Designing a nanobody against the DUF1902 domain-containing protein of Eremococcus coleocola

Target, the DUF1902 domain-containing protein from Eremococcus coleocola: MYYYFEKNKGKWHVKLDGKDKDLLDSFLQVEGASFADLIMDAIQEVKTSRQKSEFSGNTFSLNLDSNQALISDELGEQEIKLTSQDFISIFLFWSRLSRR
Starting nanobody, numbered sequentially from its first residue: QVQLVESGGGLVQAGGSLTLSCVASGRSPSLIEQGWFRQAPGKEREFVAAIVWEDDFTNYADSVKGRFTISRDDAKNTVYLQMNSLKPEETAVYYCAARYAVVSEDRVSFKMYWGQGTQVTVSS

Predicted starting complex, target first:
Amino acid sequence: MYYYFEKNKGKWHVKLDGKDKDLLDSFLQVEGASFADLIMDAIQEVKTSRQKSEFSGNTFSLNLDSNQALISDELGEQEIKLTSQDFISIFLFWSRLSRR
Amino acid sequence: QVQLVESGGGLVQAGGSLTLSCVASGRSPSLIEQGWFRQAPGKEREFVAAIVWEDDFTNYADSVKGRFTISRDDAKNTVYLQMNSLKPEETAVYYCAARYAVVSEDRVSFKMYWGQGTQVTVSS
């Protein structure tokens, strides 16, 4: 999928096209730093078991399997689906950018 | 600046095996992911397999799971595709592809690079 990162007011944001385009960035901003270790645990579980894994944060949930990542809000009203490859690449790169 | 060179294609009988290689030149520490696509005559290019470079996460098209394996060698900047139990319908041009980050002060974007392709022909 097409995406890029943009630094705005000292924070890195992921930018996407399509419906619910802001949901992934909101997930990263709200959950990404605070629960980075738990999100990494979910990623590692898929890598080692090739089974589904989950992360539930304060506002958003992540469901992973070997093919797809599904991010949804607490109310289940909005969701974004992307390949697990794209999600993992985005999360890892965003985390590296944001550590500084 | 980045060039991808495939090798390992050729003619093989159904049920046989091939290993494709993709060597990247001009490699940057900004490599994000690398993988393989294929295009059969009269069809659209389709995803086959990919690896997230930093984490070694692998992903496969459903049609090749269990038969194809993607791997890498960091020292050689090379990605491999081991293709086992090949079927005639897997006859296609196989393309190596890589996604790189393009970094500036306030923006990171991505660019896809493609190889020229290598022909794989599976005869019955």

Every structure and every verdict on binding below was computed by structure prediction; none was measured in the laboratory.

The first mutant combined N59→S in CDR2 with R107→K, V108→L and F110→K in CDR3. It was a much poorer predicted binder than the incumbent, the starting design. There, V108 paired backbone to backbone with the target's F5 and sat against its F5, W12, F93 and L97, while F110 covered Y3, Y4 and F5 and R107 lay on Y4. N59 made only light contact. The mutant could not be placed reliably on the target, so its contacts cannot be compared. A charged lysine in place of aromatic F110 probably suits this greasy patch badly, but the four changes were not separated.

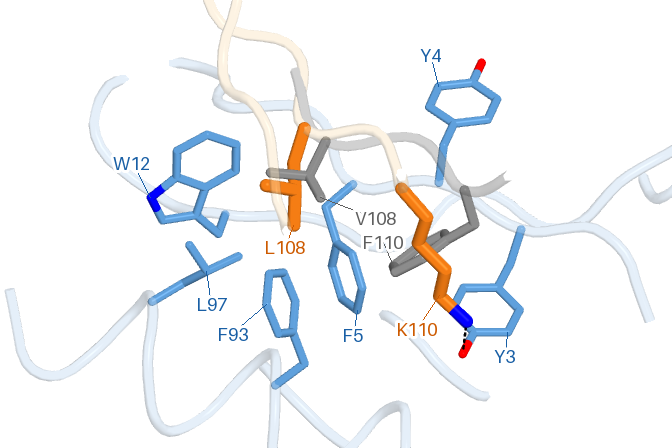
V108→L and F110→K beside the target's Y3, Y4, F5, W12, F93 and L97, with the old side chains gray, the new ones orange and the target blue. In every panel, a dashed line is a polar contact in that particular model; some don't hold up in repeat predictions, and the text doesn't count them.

Next came a single CDR2 change, V52→I. Predicted affinity increased, and this mutant became the incumbent. V52 had rested on the target's Q85 alone; I52 still did, and also reached I88 and S89. The likely reason is size: one extra carbon gave the side chain more nonpolar surface to bury.

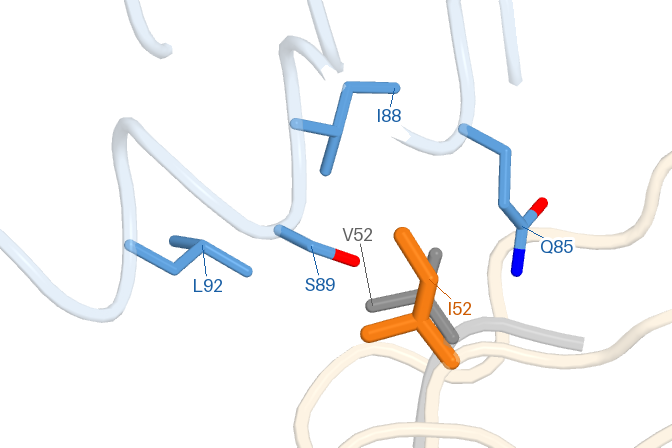
V52→I beside the target's Q85, I88, S89 and L92.

I32→M in CDR1 was then paired with I52→L in CDR2. The predicted effect was close to nil, and the incumbent stayed. M32 kept the contact with the target's F93 that I32 had made, and L52 touched the same Q85, I88 and S89 as I52. Swapping one nonpolar side chain for another of similar bulk seems to have been tolerated at both places, at least in combination.

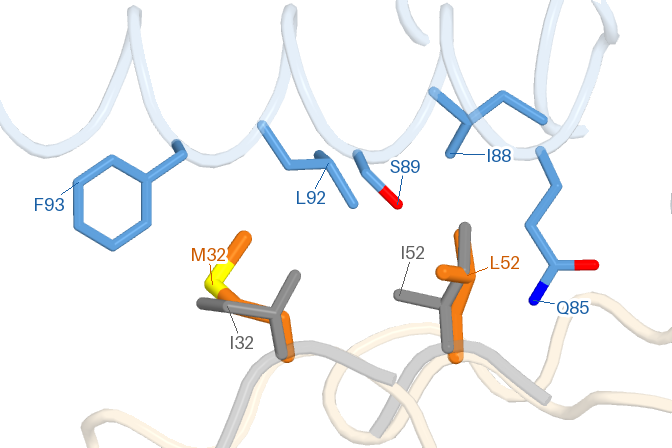
I32→M and I52→L beside the target's Q85, I88, S89, L92 and F93.

R99→Y, in CDR3, was tested alone. It made a poorer predicted binder and was not kept. R99 had only grazed the target's Y3, whereas Y99 lay firmly against it, so the loss came despite added contact. Giving up the positive charge may have cost more than the aromatic contact returned, though the contacts themselves do not show this.

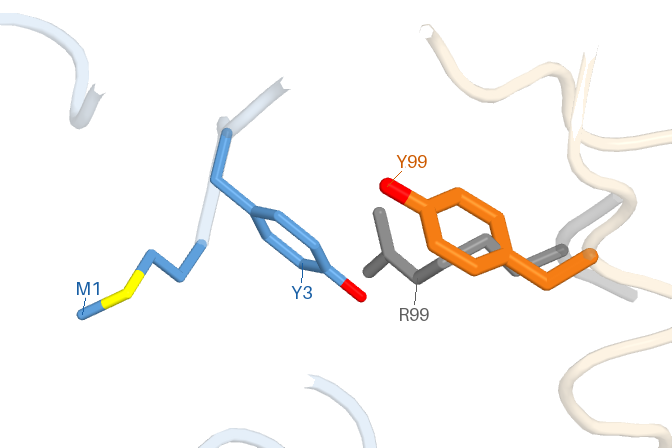
R99→Y beside the target's M1 and Y3.

The following mutant joined D55→Q in CDR2 to D106→W in CDR3. It was predicted to bind about as well as the incumbent, which was retained. D55 had formed a salt bridge with the target's K47 and touched K47 and L92, with its backbone also hydrogen-bonded to K47. Q55 lost the salt bridge but kept the backbone bond and the L92 contact, adding a hydrogen bond to Q44 and contact with M40. W106 preserved the backbone pairing with K7. The new polar contacts at position 55 may have offset the lost charge pair.

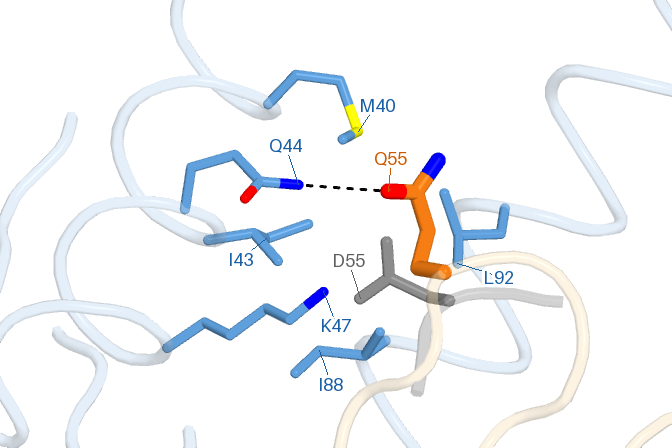
D55→Q beside the target's M40, I43, Q44, K47, I88 and L92.

I32→R and E33→D in CDR1 came together with A50→I and F57→E in CDR2. Predicted affinity decreased sharply, and the incumbent stood. F57 had covered the target's V46, K47, S66, S84, Q85 and I88; E57 held only K47, through a salt bridge. R32 still touched F93 and its side chain bonded to the backbone of S89, but it sat near the like-charged R96. D33 lost the hydrogen bond that E33 had made to Q85. I50 gained contact with Q85, D62 bonded to N67, and A101 came away from F93. Trading a broad aromatic surface for one charge pair looks like a poor bargain, although four changes share the result.

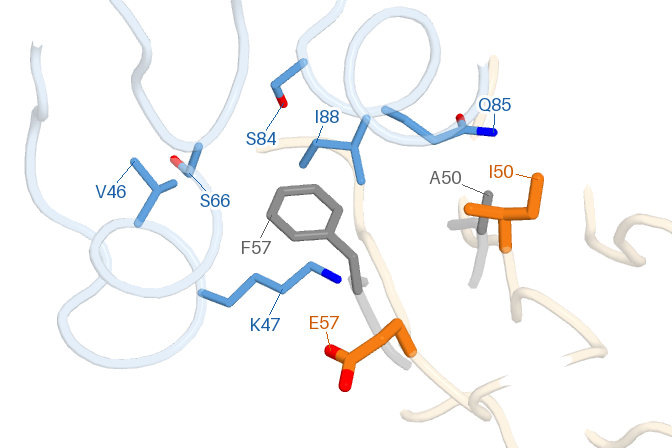
A50→I and F57→E beside the target's V46, K47, S66, S84, Q85 and I88.

P29→L in CDR1 and D55→N in CDR2 followed. Together they gave a better predicted binder, and both were carried forward. Residue 29 touched nothing on the target before or after. N55 lost the salt bridge with the target's K47, yet kept its backbone hydrogen bond there and its contact with L92. Nearby, E54 now touched L92 and the backbone of T58 bonded to R50. The contacts do not clearly explain the gain, but they suggest that the charge pair at position 55 was dispensable.

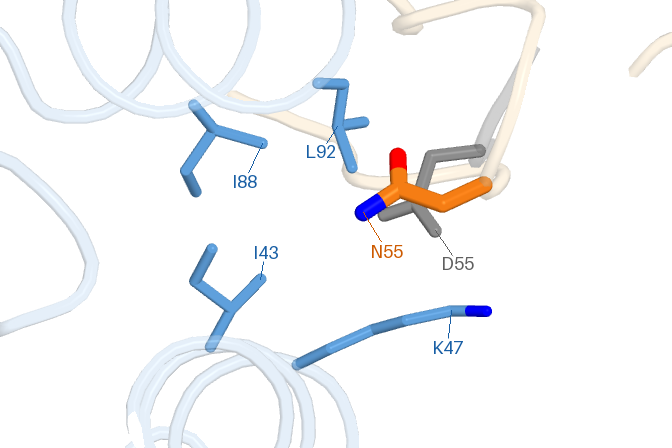
D55→N beside the target's I43, K47, I88 and L92.

With N55 in place, the next mutant carried N55→E and V108→L. It was a much poorer predicted binder, so the incumbent was unchanged. E55 kept the backbone bond to the target's K47 and the contact with L92. L108 kept its backbone pairing with F5 and still touched F5, F93 and L97, but lost W12. Elsewhere E54 left L92 and F57 let go of S66 and S84, while D62 gained a bond to N67. Leucine's different shape may fill the pocket around W12 less well than valine, though E55 could also be to blame.

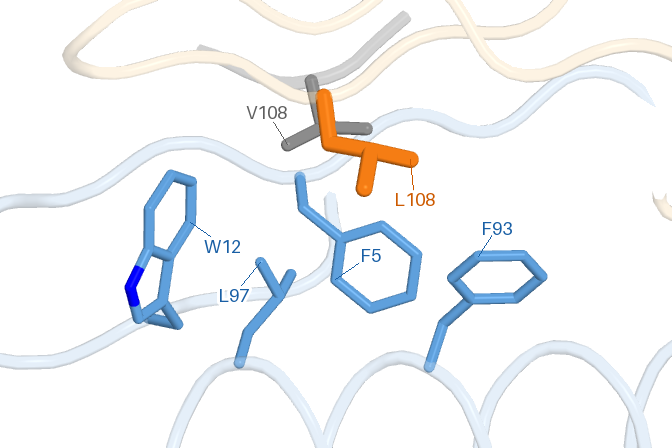
V108→L beside the target's F5, W12, F93 and L97.

D106→E in CDR3 was then tried by itself. It changed the prediction very little, and the incumbent remained. Both residues paired with the target's K7 through their backbones. Since the side chain adds nothing to that pairing, one more carbon with the same charge would be expected to matter little.

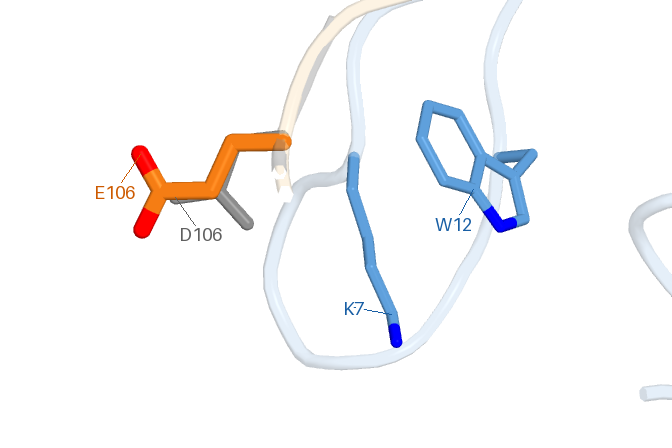
D106→E beside the target's K7 and W12.

I32→P in CDR1 was combined with A101→G, D106→E and V108→I in CDR3. The predicted effect was strongly negative, and nothing was kept. In the incumbent, I32 and A101 both touched the target's F93, and V108 filled its place among F5, W12, F93 and L97. The mutant had no dependable placement, so none of these contacts could be followed. D106→E had been harmless alone, which leaves the other three under suspicion; proline's rigidity is one plausible cause.

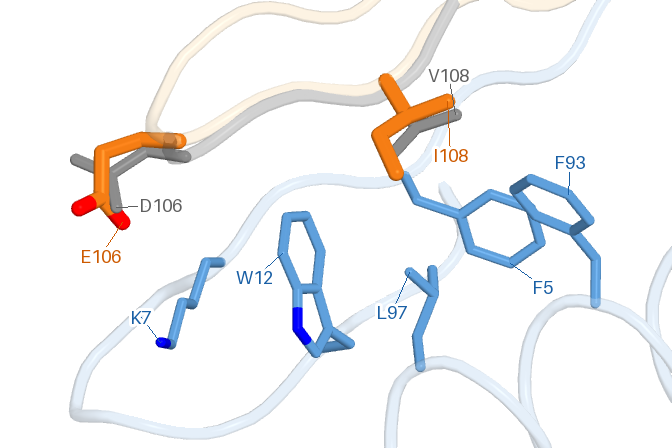
D106→E and V108→I beside the target's F5, K7, W12, F93 and L97.

The next pair was S30→E in CDR1 and R99→K in CDR3. Predicted affinity increased, and the mutant became the incumbent. S30 had touched nothing, but E30 formed a salt bridge with the target's R96. R99 had only brushed M1 and Y3, while K99 formed a salt bridge with D86. E33 also gained a bond to S89, and F57 lost S66. Two new pairs of opposite charges are the probable source of the gain, with no telling which mattered more.

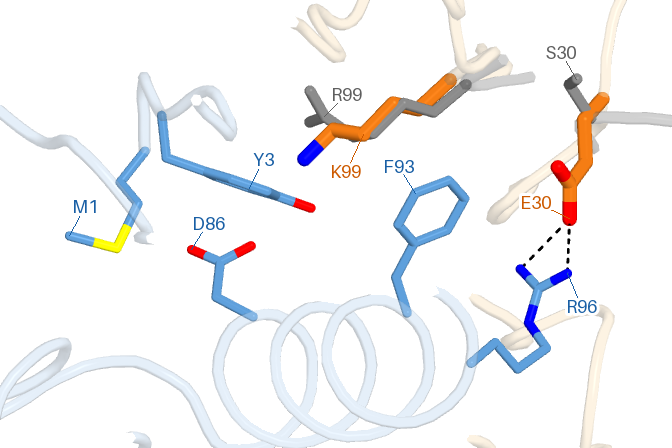
S30→E and R99→K beside the target's M1, Y3, D86, F93 and R96.

D56→G in CDR2 was joined to another D106→E. The mutant was predicted to be on a par with the incumbent, which was kept. Residue 56 made only light contact with the target's K47, with either side chain, and E106 again preserved the backbone pairing with K7. E33 gained contact with Q85. Removing a side chain that did so little would be expected to cost little.

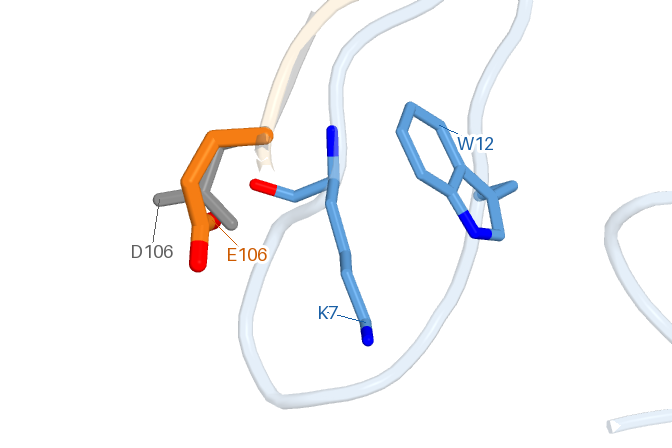
D106→E beside the target's K7 and W12.

Four changes came next: I32→V in CDR1, I51→V and W53→L in CDR2, and V103→P in CDR3. The result was a better predicted binder, and all four were carried forward. V32 held the target's F93 as I32 had, V51 still grazed Q85, and residue 53 made no contact in either form. P103 gave up a slight touch on F93, while F110 newly reached that residue. The extra aromatic contact may have helped, but the contacts do not show which change was responsible.

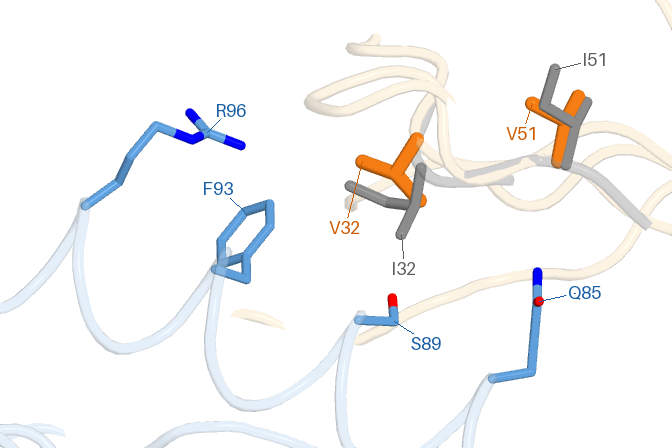
I32→V and I51→V beside the target's Q85, S89, F93 and R96.

V32→S, N55→D, R107→K and V108→D formed the following mutant. It was a far poorer predicted binder, and the incumbent held. V108 had been surrounded by the target's F5, W12, F93 and L97, with V32 also on F93, N55 on L92 and R107 on Y4. No trustworthy arrangement emerged for the mutant. A negative charge at 108 is poorly matched to those nonpolar neighbors and is a likely contributor, but the test did not isolate it.

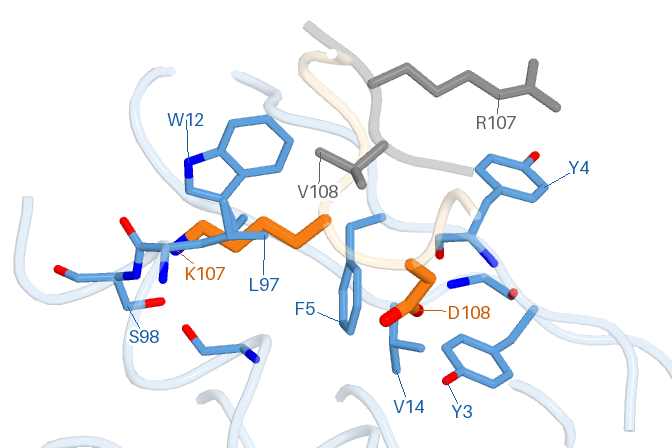
R107→K and V108→D, laid onto the earlier design's pose, beside the target's Y3, Y4, F5, W12, V14, K15, W94, L97 and S98.

F57→N was then made alongside D106→E. Predicted affinity decreased, and neither change was kept. F57 had covered the target's V46, K47, S84 and I88; N57 held only I88. The backbone bond from T58 to R50 disappeared, though K99 gained a hydrogen bond to Y3. E106 kept all of its contacts with K7, as before. A small polar side chain probably leaves too much of this surface uncovered.

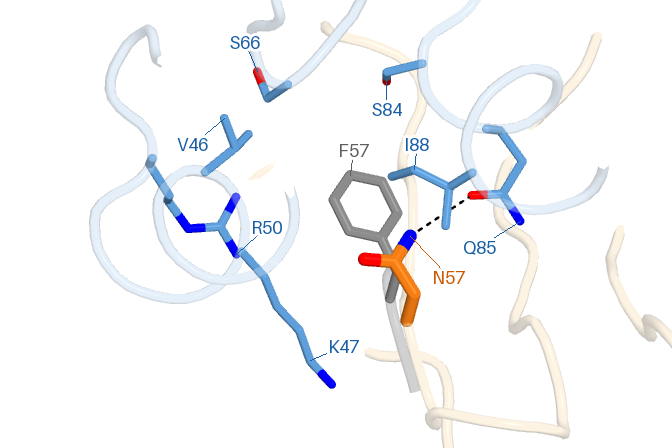
F57→N beside the target's V46, K47, R50, S66, S84, Q85 and I88.

F57→M was paired with F110→N in CDR3. This was a much poorer predicted binder, and the incumbent stayed. M57 retained the target's V46, K47 and I88, losing only S84. N110 kept Y3 but lost F5 and F93, and nearby V108 loosened from F5 and L97, as D106 did from K7. New bonds from N59 to Q85 and from R107 to E6 did not compensate. The greater loss of contact lay around 110, where a polar residue replaced an aromatic one, but the two effects remain entangled.

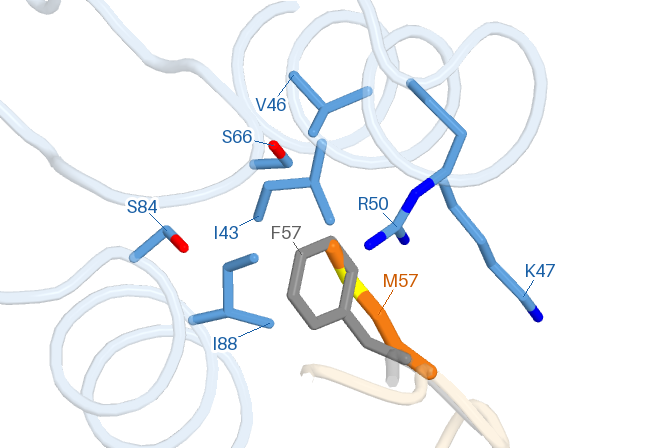
F57→M beside the target's I43, V46, K47, R50, S66, S84 and I88.

K99→R was tested with D56→G. The prediction was essentially level with the incumbent, which was retained. K99 had lightly touched the target's Y3 and D86; R99 lay more fully on Y3. G56 still only grazed K47, and E33 lost its bond to Q85. Keeping the positive charge at 99 may be why so little changed.

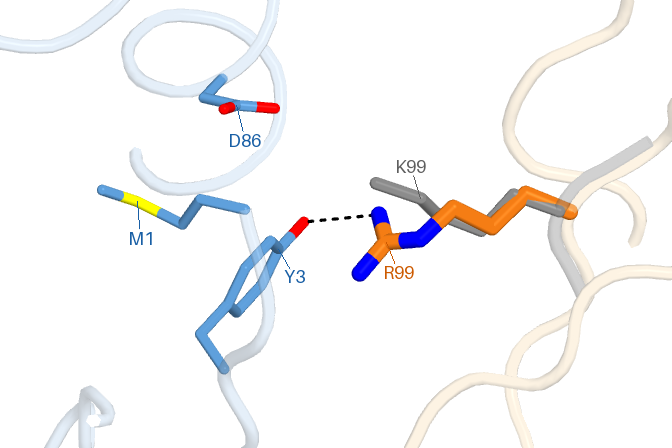
K99→R beside the target's M1, Y3 and D86.

F57→K, a lone change, was a poorer predicted binder and was dropped. K57 still lay on the target's K47 and I88 but lost V46 and S84, and T58's backbone bond to R50 vanished. Besides covering less surface, the lysine probably suffered from placing a positive charge near K47.

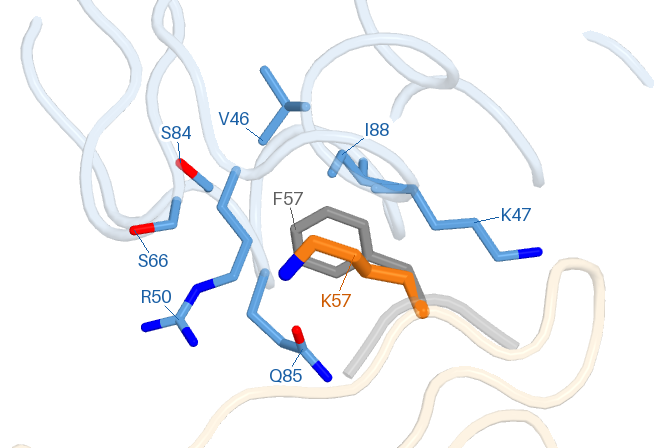
F57→K beside the target's V46, K47, R50, S66, S84, Q85 and I88.

T58→Q in CDR2 and F110→S in CDR3 were combined. The predicted effect was strongly negative, and the incumbent was unchanged. Q58 kept the backbone bond to the target's R50. S110 gained hydrogen bonds to Y3 but lost F5 and F93; V32 also came off F93, V108 off F5 and D106 off K7. K99's salt bridge with D86 and F57's contact with Q85 did not make up for this. Serine is probably too small and polar to replace the phenylalanine, though T58→Q was not tested apart.

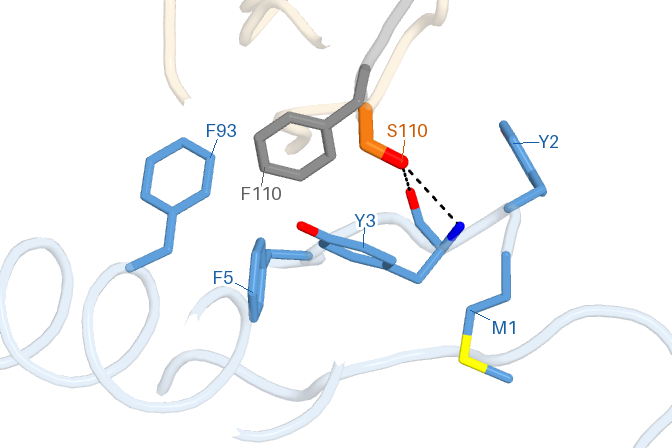
F110→S beside the target's M1, Y2, Y3, F5 and F93.

The best design overall is therefore the incumbent that carried V52→I, P29→L, D55→N, S30→E, R99→K, I32→V, I51→V, W53→L and V103→P. It is a much better predicted binder than the starting nanobody, with a confidently modelled interface.

Final design: QVQLVESGGGLVQAGGSLTLSCVASGRSLELVEQGWFRQAPGKEREFVAAVILENDFTNYADSVKGRFTISRDDAKNTVYLQMNSLKPEETAVYYCAAKYAVPSEDRVSFKMYWGQGTQVTVSS

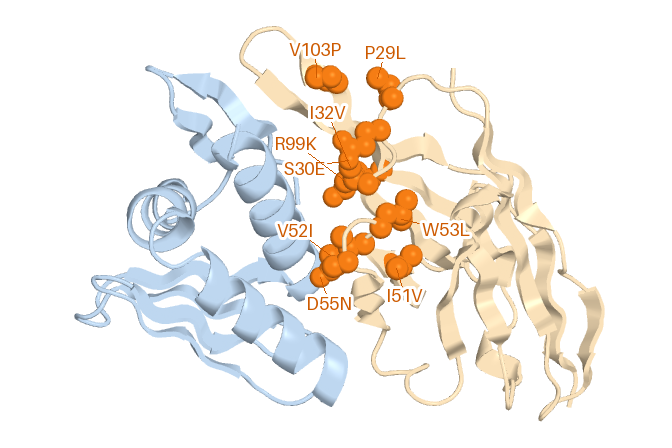
The whole final complex, with the target pale blue, the binder pale orange and the side chains that differ from the start shown as orange spheres.

The predictions favor a binder that covers this target's nonpolar surface and places charges at its edges. In CDR3, they favor valine at 108, among the target's F5, W12, F93 and L97, and phenylalanine at 110, against Y3, F5 and F93. Every mutant altered at either position fared much worse, but always with other changes present, so the case is strong rather than proven. In CDR2, phenylalanine at 57 is better supported: lysine alone was poorer, and so was asparagine alongside the otherwise harmless D106→E. Isoleucine at 52 suits Q85, I88 and S89, and leucine there looked equivalent. Position 32 wants a modest nonpolar side chain against F93; valine, isoleucine and methionine all appeared in designs that held up, while arginine, proline and serine appeared only in poor ones. Around the rim, glutamate at 30 can pair with R96, and a positive charge at 99, near D86, is preferable to tyrosine. At 55, asparagine looks suitable and a salt bridge with K47 unnecessary. Position 106 is forgiving, since its backbone makes the pairing with K7. What to avoid is polar or charged replacements at 57, 108 and 110, and reshaping the valine at 108 even with another nonpolar residue.